Student: The target is a DUF4232 domain-containing protein from uncultured Jatrophihabitans sp.

Target sequence: MSSAAPRSTCTNVTVRVIRGSAAQGIEFAALQFSNAGKKACELYGYPMATLRLQGKQIGTPAQPATTATSAMKLAPGGTAESRLVDYVSCQAPLSDSVRVVVPGSTIHTVRPAQLRACVLRVGKLGQPE

Starting nanobody, numbered sequentially: DVQLVESGGGLVQPGGSLRLSCAASGDTTGIIVMGWYRQAPGKQRELVATILDDGLSIYADSVKGRFTISRDNAKNTVYLQMNSLRPEDTAVYYCNAIRFRSTGRALDYWGQGTLVTVSS

A model of the two together, with the target as the first chain:
Amino acid sequence: MSSAAPRSTCTNVTVRVIRGSAAQGIEFAALQFSNAGKKACELYGYPMATLRLQGKQIGTPAQPATTATSAMKLAPGGTAESRLVDYVSCQAPLSDSVRVVVPGSTIHTVRPAQLRACVLRVGKLGQPE
Amino acid sequence: DVQLVESGGGLVQPGGSLRLSCAASGDTTGIIVMGWYRQAPGKQRELVATILDDGLSIYADSVKGRFTISRDNAKNTVYLQMNSLRPEDTAVYYCNAIRFRSTGRALDYWGQGTLVTVSS
Repeated sequence: MSSAAPRSTCTNVTVRVIRGSAAQGIEFAALQFSNAGKKACELYGYPMATLRLQGKQIGTPAQPATTATSAMKLAPGGTAESRLVDYVSCQAPLSDSVRVVVPGSTIHTVRPAQLRACVLRVGKLGQPE
Repeated sequence: DVQLVESGGGLVQPGGSLRLSCAASGDTTGIIVMGWYRQAPGKQRELVATILDDGLSIYADSVKGRFTISRDNAKNTVYLQMNSLRPEDTAVYYCNAIRFRSTGRALDYWGQGTLVTVSS
């Protein structure tokens, strides 16, 4: 384990998956993480995102798009966003859901999502666009 | 908005090399993907190579091993090094950039193209 970012301090997080746009064989979705607690907290790291079809994993987990430090402080009700980019260069099957692990945490959920797992990347945490 | 300016095209003999550049200017926030496409006369535009902001690159089979895409994020510039050029590489080469949006359509931008001619 590298001497990396501390564990996330957010313990009450809601996750939304927002189907974004597509262009030129590239599909986007937004993974949004909202602080549902009463105190400010921090998220560290990149989320994990793994596509599923009929209860089974399809493809490999999304890889971080960059090596940059990913961290964001959230006020109560605040939201961080990570872009999930599906680089469609193959004929992978279409998912029915995605399992998302909150950055730097064991908190996870499964949300509806229709994506293809050719080359999946998750982005650094930032403000929702 | 975003403007893309290509340079580096020209006439070259088979087996030769060219290096294309494409600089993005304007509001480049959120440009995740840059790439090169080409269109030969009478053919549809086809992918040559694309590169994500982390350096992950995808190439068309016809150019693998001969072409290399690279990107300088600080300059918002993408490059295509074309080696071992063949007559079938003759085409207008277009730079493309894609801006991610969590709402609405992704915005894609195209340059005006630069002509590459591979001929004796």

Tutor: Every structure and outcome here comes from a prediction model, and none has been measured in a lab.

Student: What happens with glycine in place of the binder's Asn96 and arginine in place of Gly104, both in CDR3?

Tutor: The originals only graze the target, at Gln24 and Ser21 respectively. Computed binding hardly moves, so the starting design remains the baseline. Neither new residue makes a lasting contact, and gains elsewhere may offset the losses.

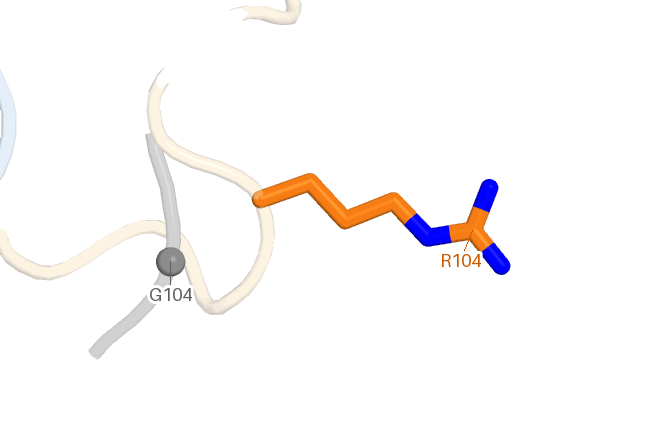
Arginine in place of Gly104, with no target residue near enough to draw; close-ups show old side chains in gray, new ones in orange and target residues in blue. Throughout, dashed lines are the polar contacts of just the one model drawn; the text goes by what most predictions agree on, which may be fewer bonds.

Student: And phenylalanine in place of Val33, in CDR1?

Tutor: The valine brushes the target's Ile26. This variant is disfavored by the calculation, which finds no reliable way to dock it. Perhaps the ring needs more room than the site offers.

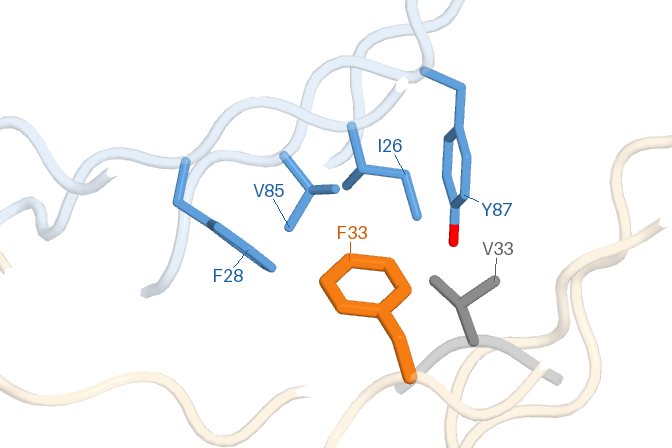
Phenylalanine in place of Val33, with target Ile26, Phe28, Val85 and Tyr87.

Student: What about asparagine in place of Ile98, in CDR3?

Tutor: Ile98 rests against the target's Ala23, Gln24, Ile26 and Phe28. The swap is expected to reduce affinity, and the binder's placement becomes uncertain. A polar amide is probably a poor match for this largely hydrophobic patch.

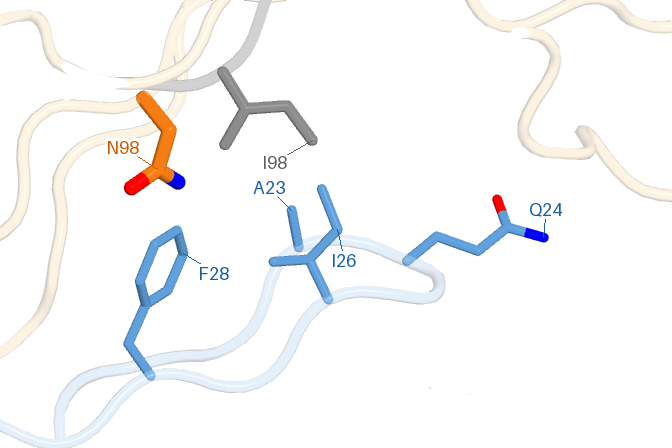
Asparagine in place of Ile98, with target Ala23, Gln24, Ile26 and Phe28.

Student: Then tyrosine in place of Ile98?

Tutor: Facing the same patch, it also scores below the baseline, again without a dependable pose. Taken together, the two swaps suggest a need for a side chain that is both nonpolar and compact.

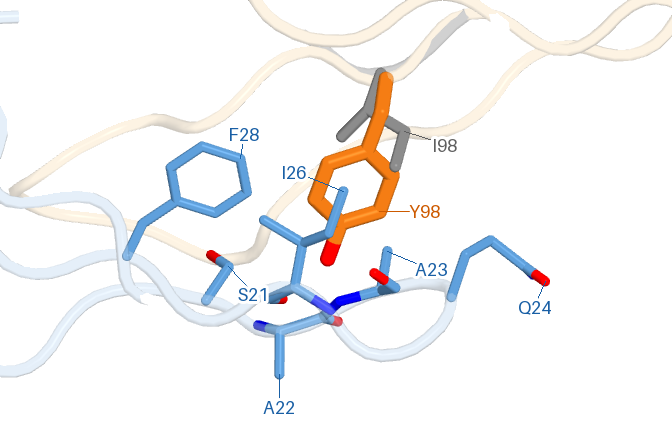
Tyrosine in place of Ile98, laid onto the earlier pose, with target Ser21 through Gln24, Ile26 and Phe28.

Student: How does tyrosine do in place of Thr50, in CDR2?

Tutor: The threonine touches the target's Tyr87 and hydrogen bonds to it. The variant scores level with the baseline and is not kept. The ring meets Ile26 and Tyr87, but that hydrogen bond disappears, along with contacts to target Ser21 and Gln24 elsewhere. It looks like an even trade.

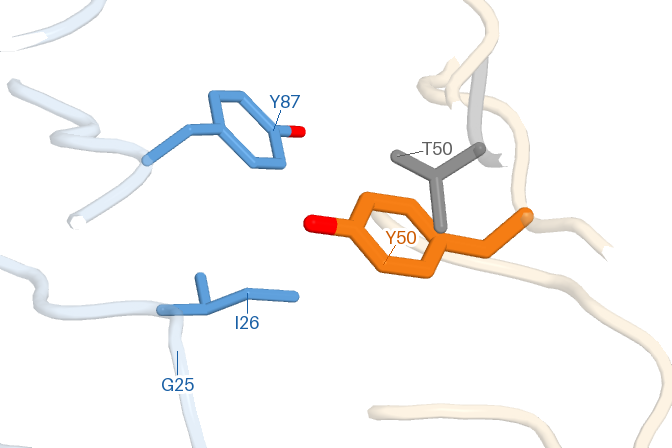
Tyrosine in place of Thr50, with target Gly25, Ile26 and Tyr87.

Student: Phenylalanine in place of Ser102, in CDR3?

Tutor: The serine hydrogen bonds to the backbone of the target's Glu129. Computed binding is essentially unchanged, so serine stays. The ring lies against Glu81 and Glu129, which may just compensate for the missing bond.

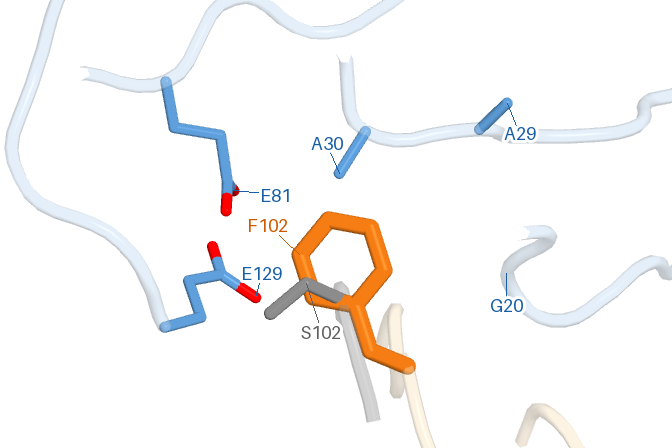
Phenylalanine in place of Ser102, with target residues including Glu81 and Glu129.

Student: What does isoleucine do in place of Ala106, also in CDR3?

Tutor: The alanine touches the target's Phe28, and its backbone hydrogen bonds to Ser21. This swap is favored by the calculation and enters the baseline. Isoleucine covers Gly20, Ser21 and Phe28, likely burying more surface, though without that bond. The binder's Ser102 also gains contact with target Pro128 and a backbone-to-backbone bond with Glu129.

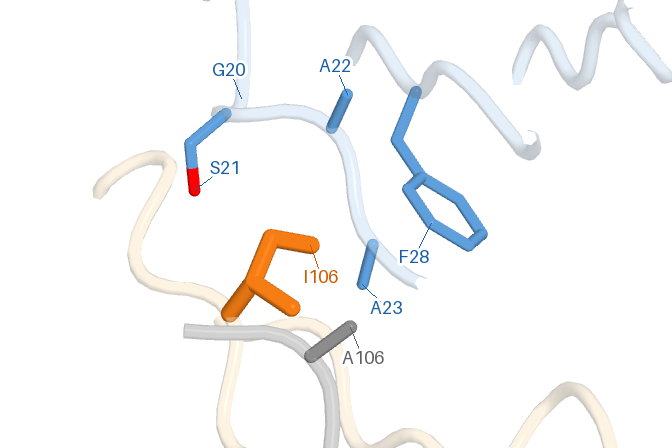
Isoleucine in place of Ala106, with target Gly20 through Ala23 and Phe28.

Student: And serine in place of Phe100, in the same loop?

Tutor: That ring spans the target's Phe28, Ala29, Ala30 and Arg83. Computed binding goes down sharply, and no convincing pose remains. Phe100 appears to be an anchor whose broad nonpolar face a small hydroxyl cannot replace.

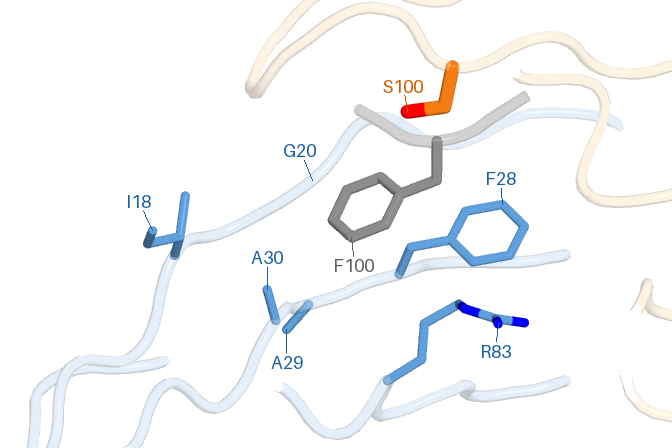
Serine in place of Phe100, with target residues including Phe28, Ala29, Ala30 and Arg83.

Student: What about tryptophan in place of Gly104?

Tutor: In this baseline, the glycine skims the target from Ile18 to Ser21. The variant scores below it. Tryptophan meets Gly20 and makes a backbone hydrogen bond to Ser21, but the binder shifts. Its Ile32 and Ile98 leave target Phe28, and Phe100 leaves Ala29. That lost packing plausibly outweighs the gains.

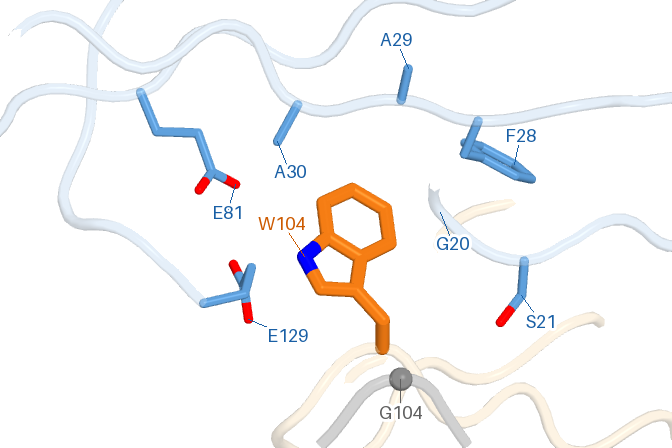
Tryptophan in place of Gly104, with the old binder laid onto the new pose and target residues including Gly20, Ser21 and Phe28.

Student: Suppose CDR2 has glutamate in place of Asp54 and phenylalanine in place of Gly55.

Tutor: The aspartate touches the target's Ala65 and Thr66, while the glycine has no persistent partner. The pair is expected to enhance affinity, and both are carried forward. Glu54 bonds backbone to backbone with Ala65, touches Thr66, and hydrogen bonds to Thr67's side chain and backbone. Phe55 lies along Ala65 through Thr67. Longer reach and added surface could each help, but their shares cannot be separated.

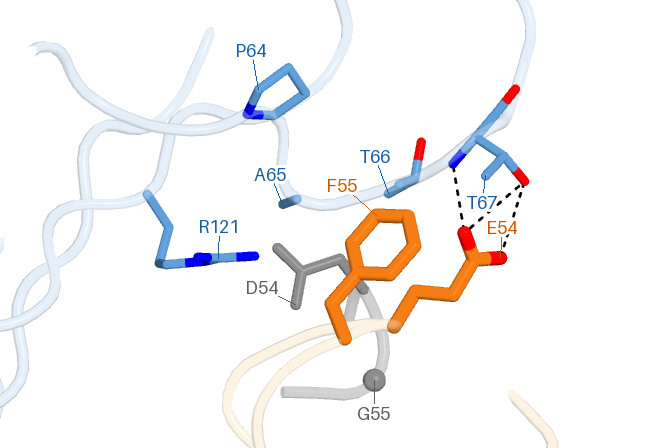
Glutamate and phenylalanine in place of Asp54 and Gly55, with the old binder laid onto the new pose and target Pro64 through Thr67 and Arg121.

Student: Alanine in place of Leu52, in CDR2?

Tutor: The leucine sits against the target's Ile26 and Tyr87. Here computed binding goes down. Alanine still touches Tyr87 and adds a backbone hydrogen bond to it, but seems too short to cover Ile26.

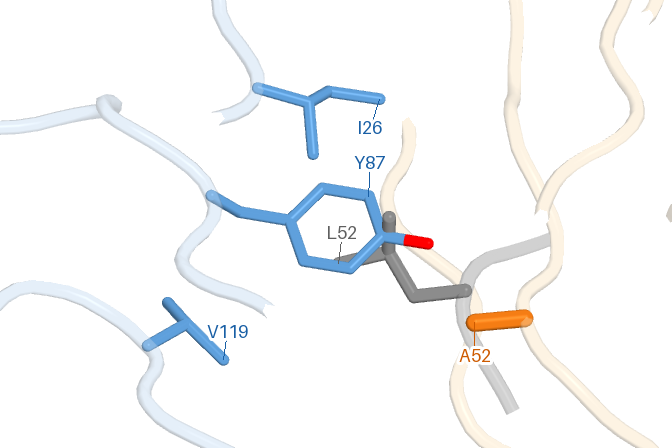
Alanine in place of Leu52, with target Ile26, Tyr87 and Val119.

Student: What if leucine goes in place of Ile58, in CDR2, with tyrosine in place of Gly104?

Tutor: Ile58 leans on the target's Tyr87, and Gly104 lightly touches Ile18 through Ser21. The calculation disfavors the combination. Leucine keeps Tyr87, while tyrosine meets Ile18 and bonds to Ser21 through its backbone. Elsewhere, contacts with target Phe28, Arg121 and Glu129 drop away. Either swap could be responsible.

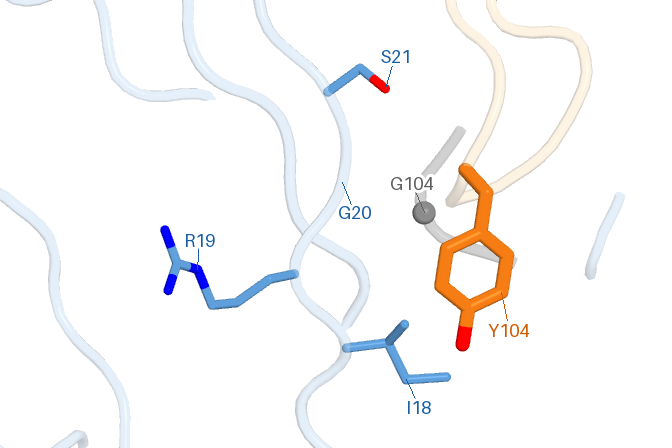
Tyrosine in place of Gly104, with target Ile18 through Ser21.

Student: How about serine in place of Asp108, in CDR3?

Tutor: The aspartate hydrogen bonds to the target's Gln24. Predicted affinity holds about steady, and the baseline stands. Serine bonds to Gln24 too, so the negative charge seems dispensable.

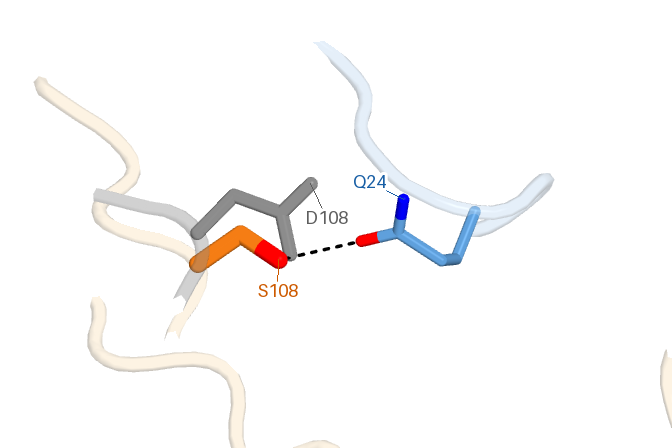
Serine in place of Asp108, with target Gln24.

Student: And leucine in place of Ile58 on its own?

Tutor: Isoleucine's partner is still the target's Tyr87. The variant scores below the baseline, so this swap may account for the earlier pair's decline. Leucine touches Tyr87 as well, leaving the contacts with no explanation to offer.

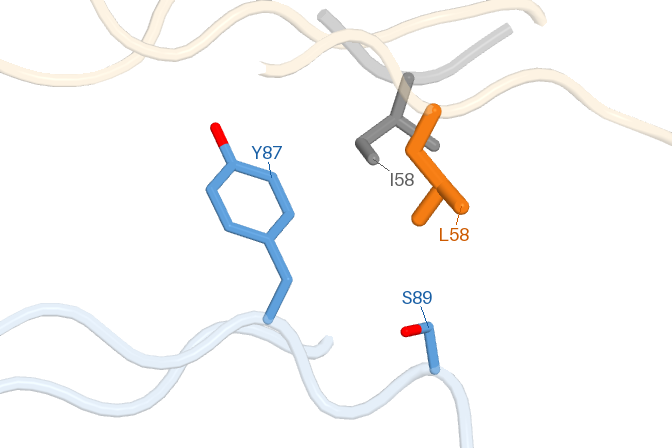
Leucine in place of Ile58, with target Tyr87 and Ser89.

Student: What about tryptophan in place of Phe55, with histidine in place of CDR3's Arg101?

Tutor: Phe55 covers the target's Ala65 through Thr67, and Arg101 grazes Glu129. Together, the swaps are expected to reduce affinity. Tryptophan keeps Thr66 and Thr67 but loses Ala65, while histidine only brushes Arg83 and Glu129. The binder's Ser102 also loses its backbone-to-backbone bond with Glu129. Those losses may matter, but neither swap can be singled out.

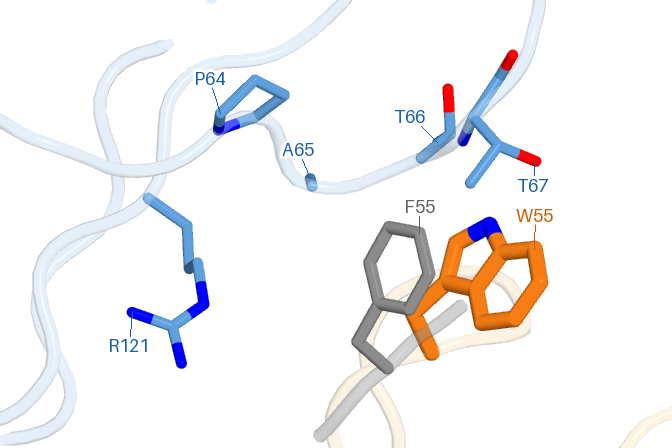
Tryptophan in place of Phe55, with target Pro64 through Thr67 and Arg121.

Student: And arginine in place of Ile31, in CDR1?

Tutor: The isoleucine has no regular contact with the target. Computed binding goes up, making this the baseline. Arg31's backbone hydrogen bonds to target Glu129, replacing a bond from the binder's Gly30. Phe100 gains target Gly20, while Ile32 loses Phe28. Since the new bond uses the backbone, arginine may help indirectly, by adjusting the loop.

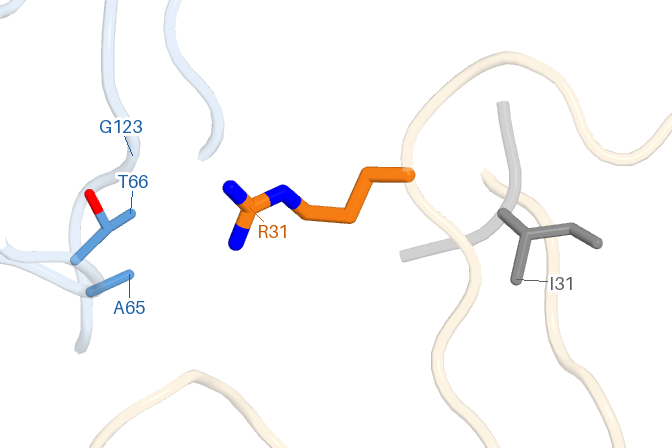
Arginine in place of Ile31, with target Ala65, Thr66 and Gly123.

Student: Which design comes out best overall?

Tutor: That one, carrying Arg31, Glu54, Phe55 and Ile106. It scores far above the starting design, with a confidently predicted interface.

Final sequence: DVQLVESGGGLVQPGGSLRLSCAASGDTTGRIVMGWYRQAPGKQRELVATILDEFLSIYADSVKGRFTISRDNAKNTVYLQMNSLRPEDTAVYYCNAIRFRSTGRILDYWGQGTLVTVSS

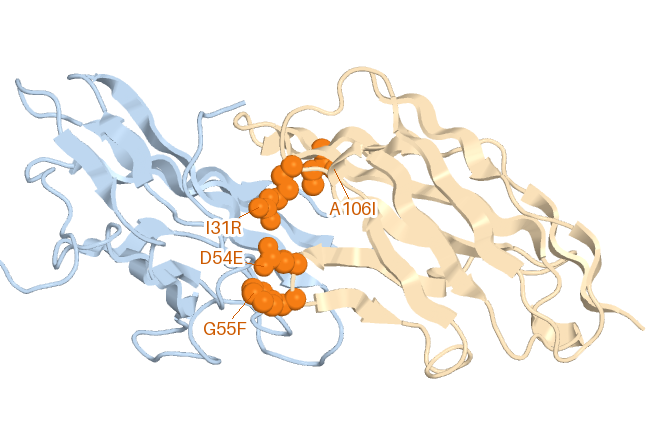
The final complex, with the target pale blue, the binder pale orange and side chains that differ from the start as orange spheres.

Student: So what does this target want from a binder?

Tutor: The predictions favor well-fitted hydrophobic side chains around the target's Ile26 and Phe28. On the binder, that means an aromatic ring at 100, compact isoleucine at 98, and isoleucine over alanine at 106. Small Val33 suits the same patch, while Leu52 and Ile58 cover target Tyr87.

Around this core, they favor Glu54 and Phe55 together against target Ala65 through Thr67, and arginine at 31. The final model also has salt bridges from binder Asp53 to target Arg121 and from binder Arg99 to target Glu129, though no swap probes them. Positions 50, 102 and 108 tolerate the alternatives tried.

The predictions argue against shrinking Phe100 or Leu52, making position 98 polar, putting bulky rings at 33 or 98, tryptophan at 104, and even the modest change to leucine at 58.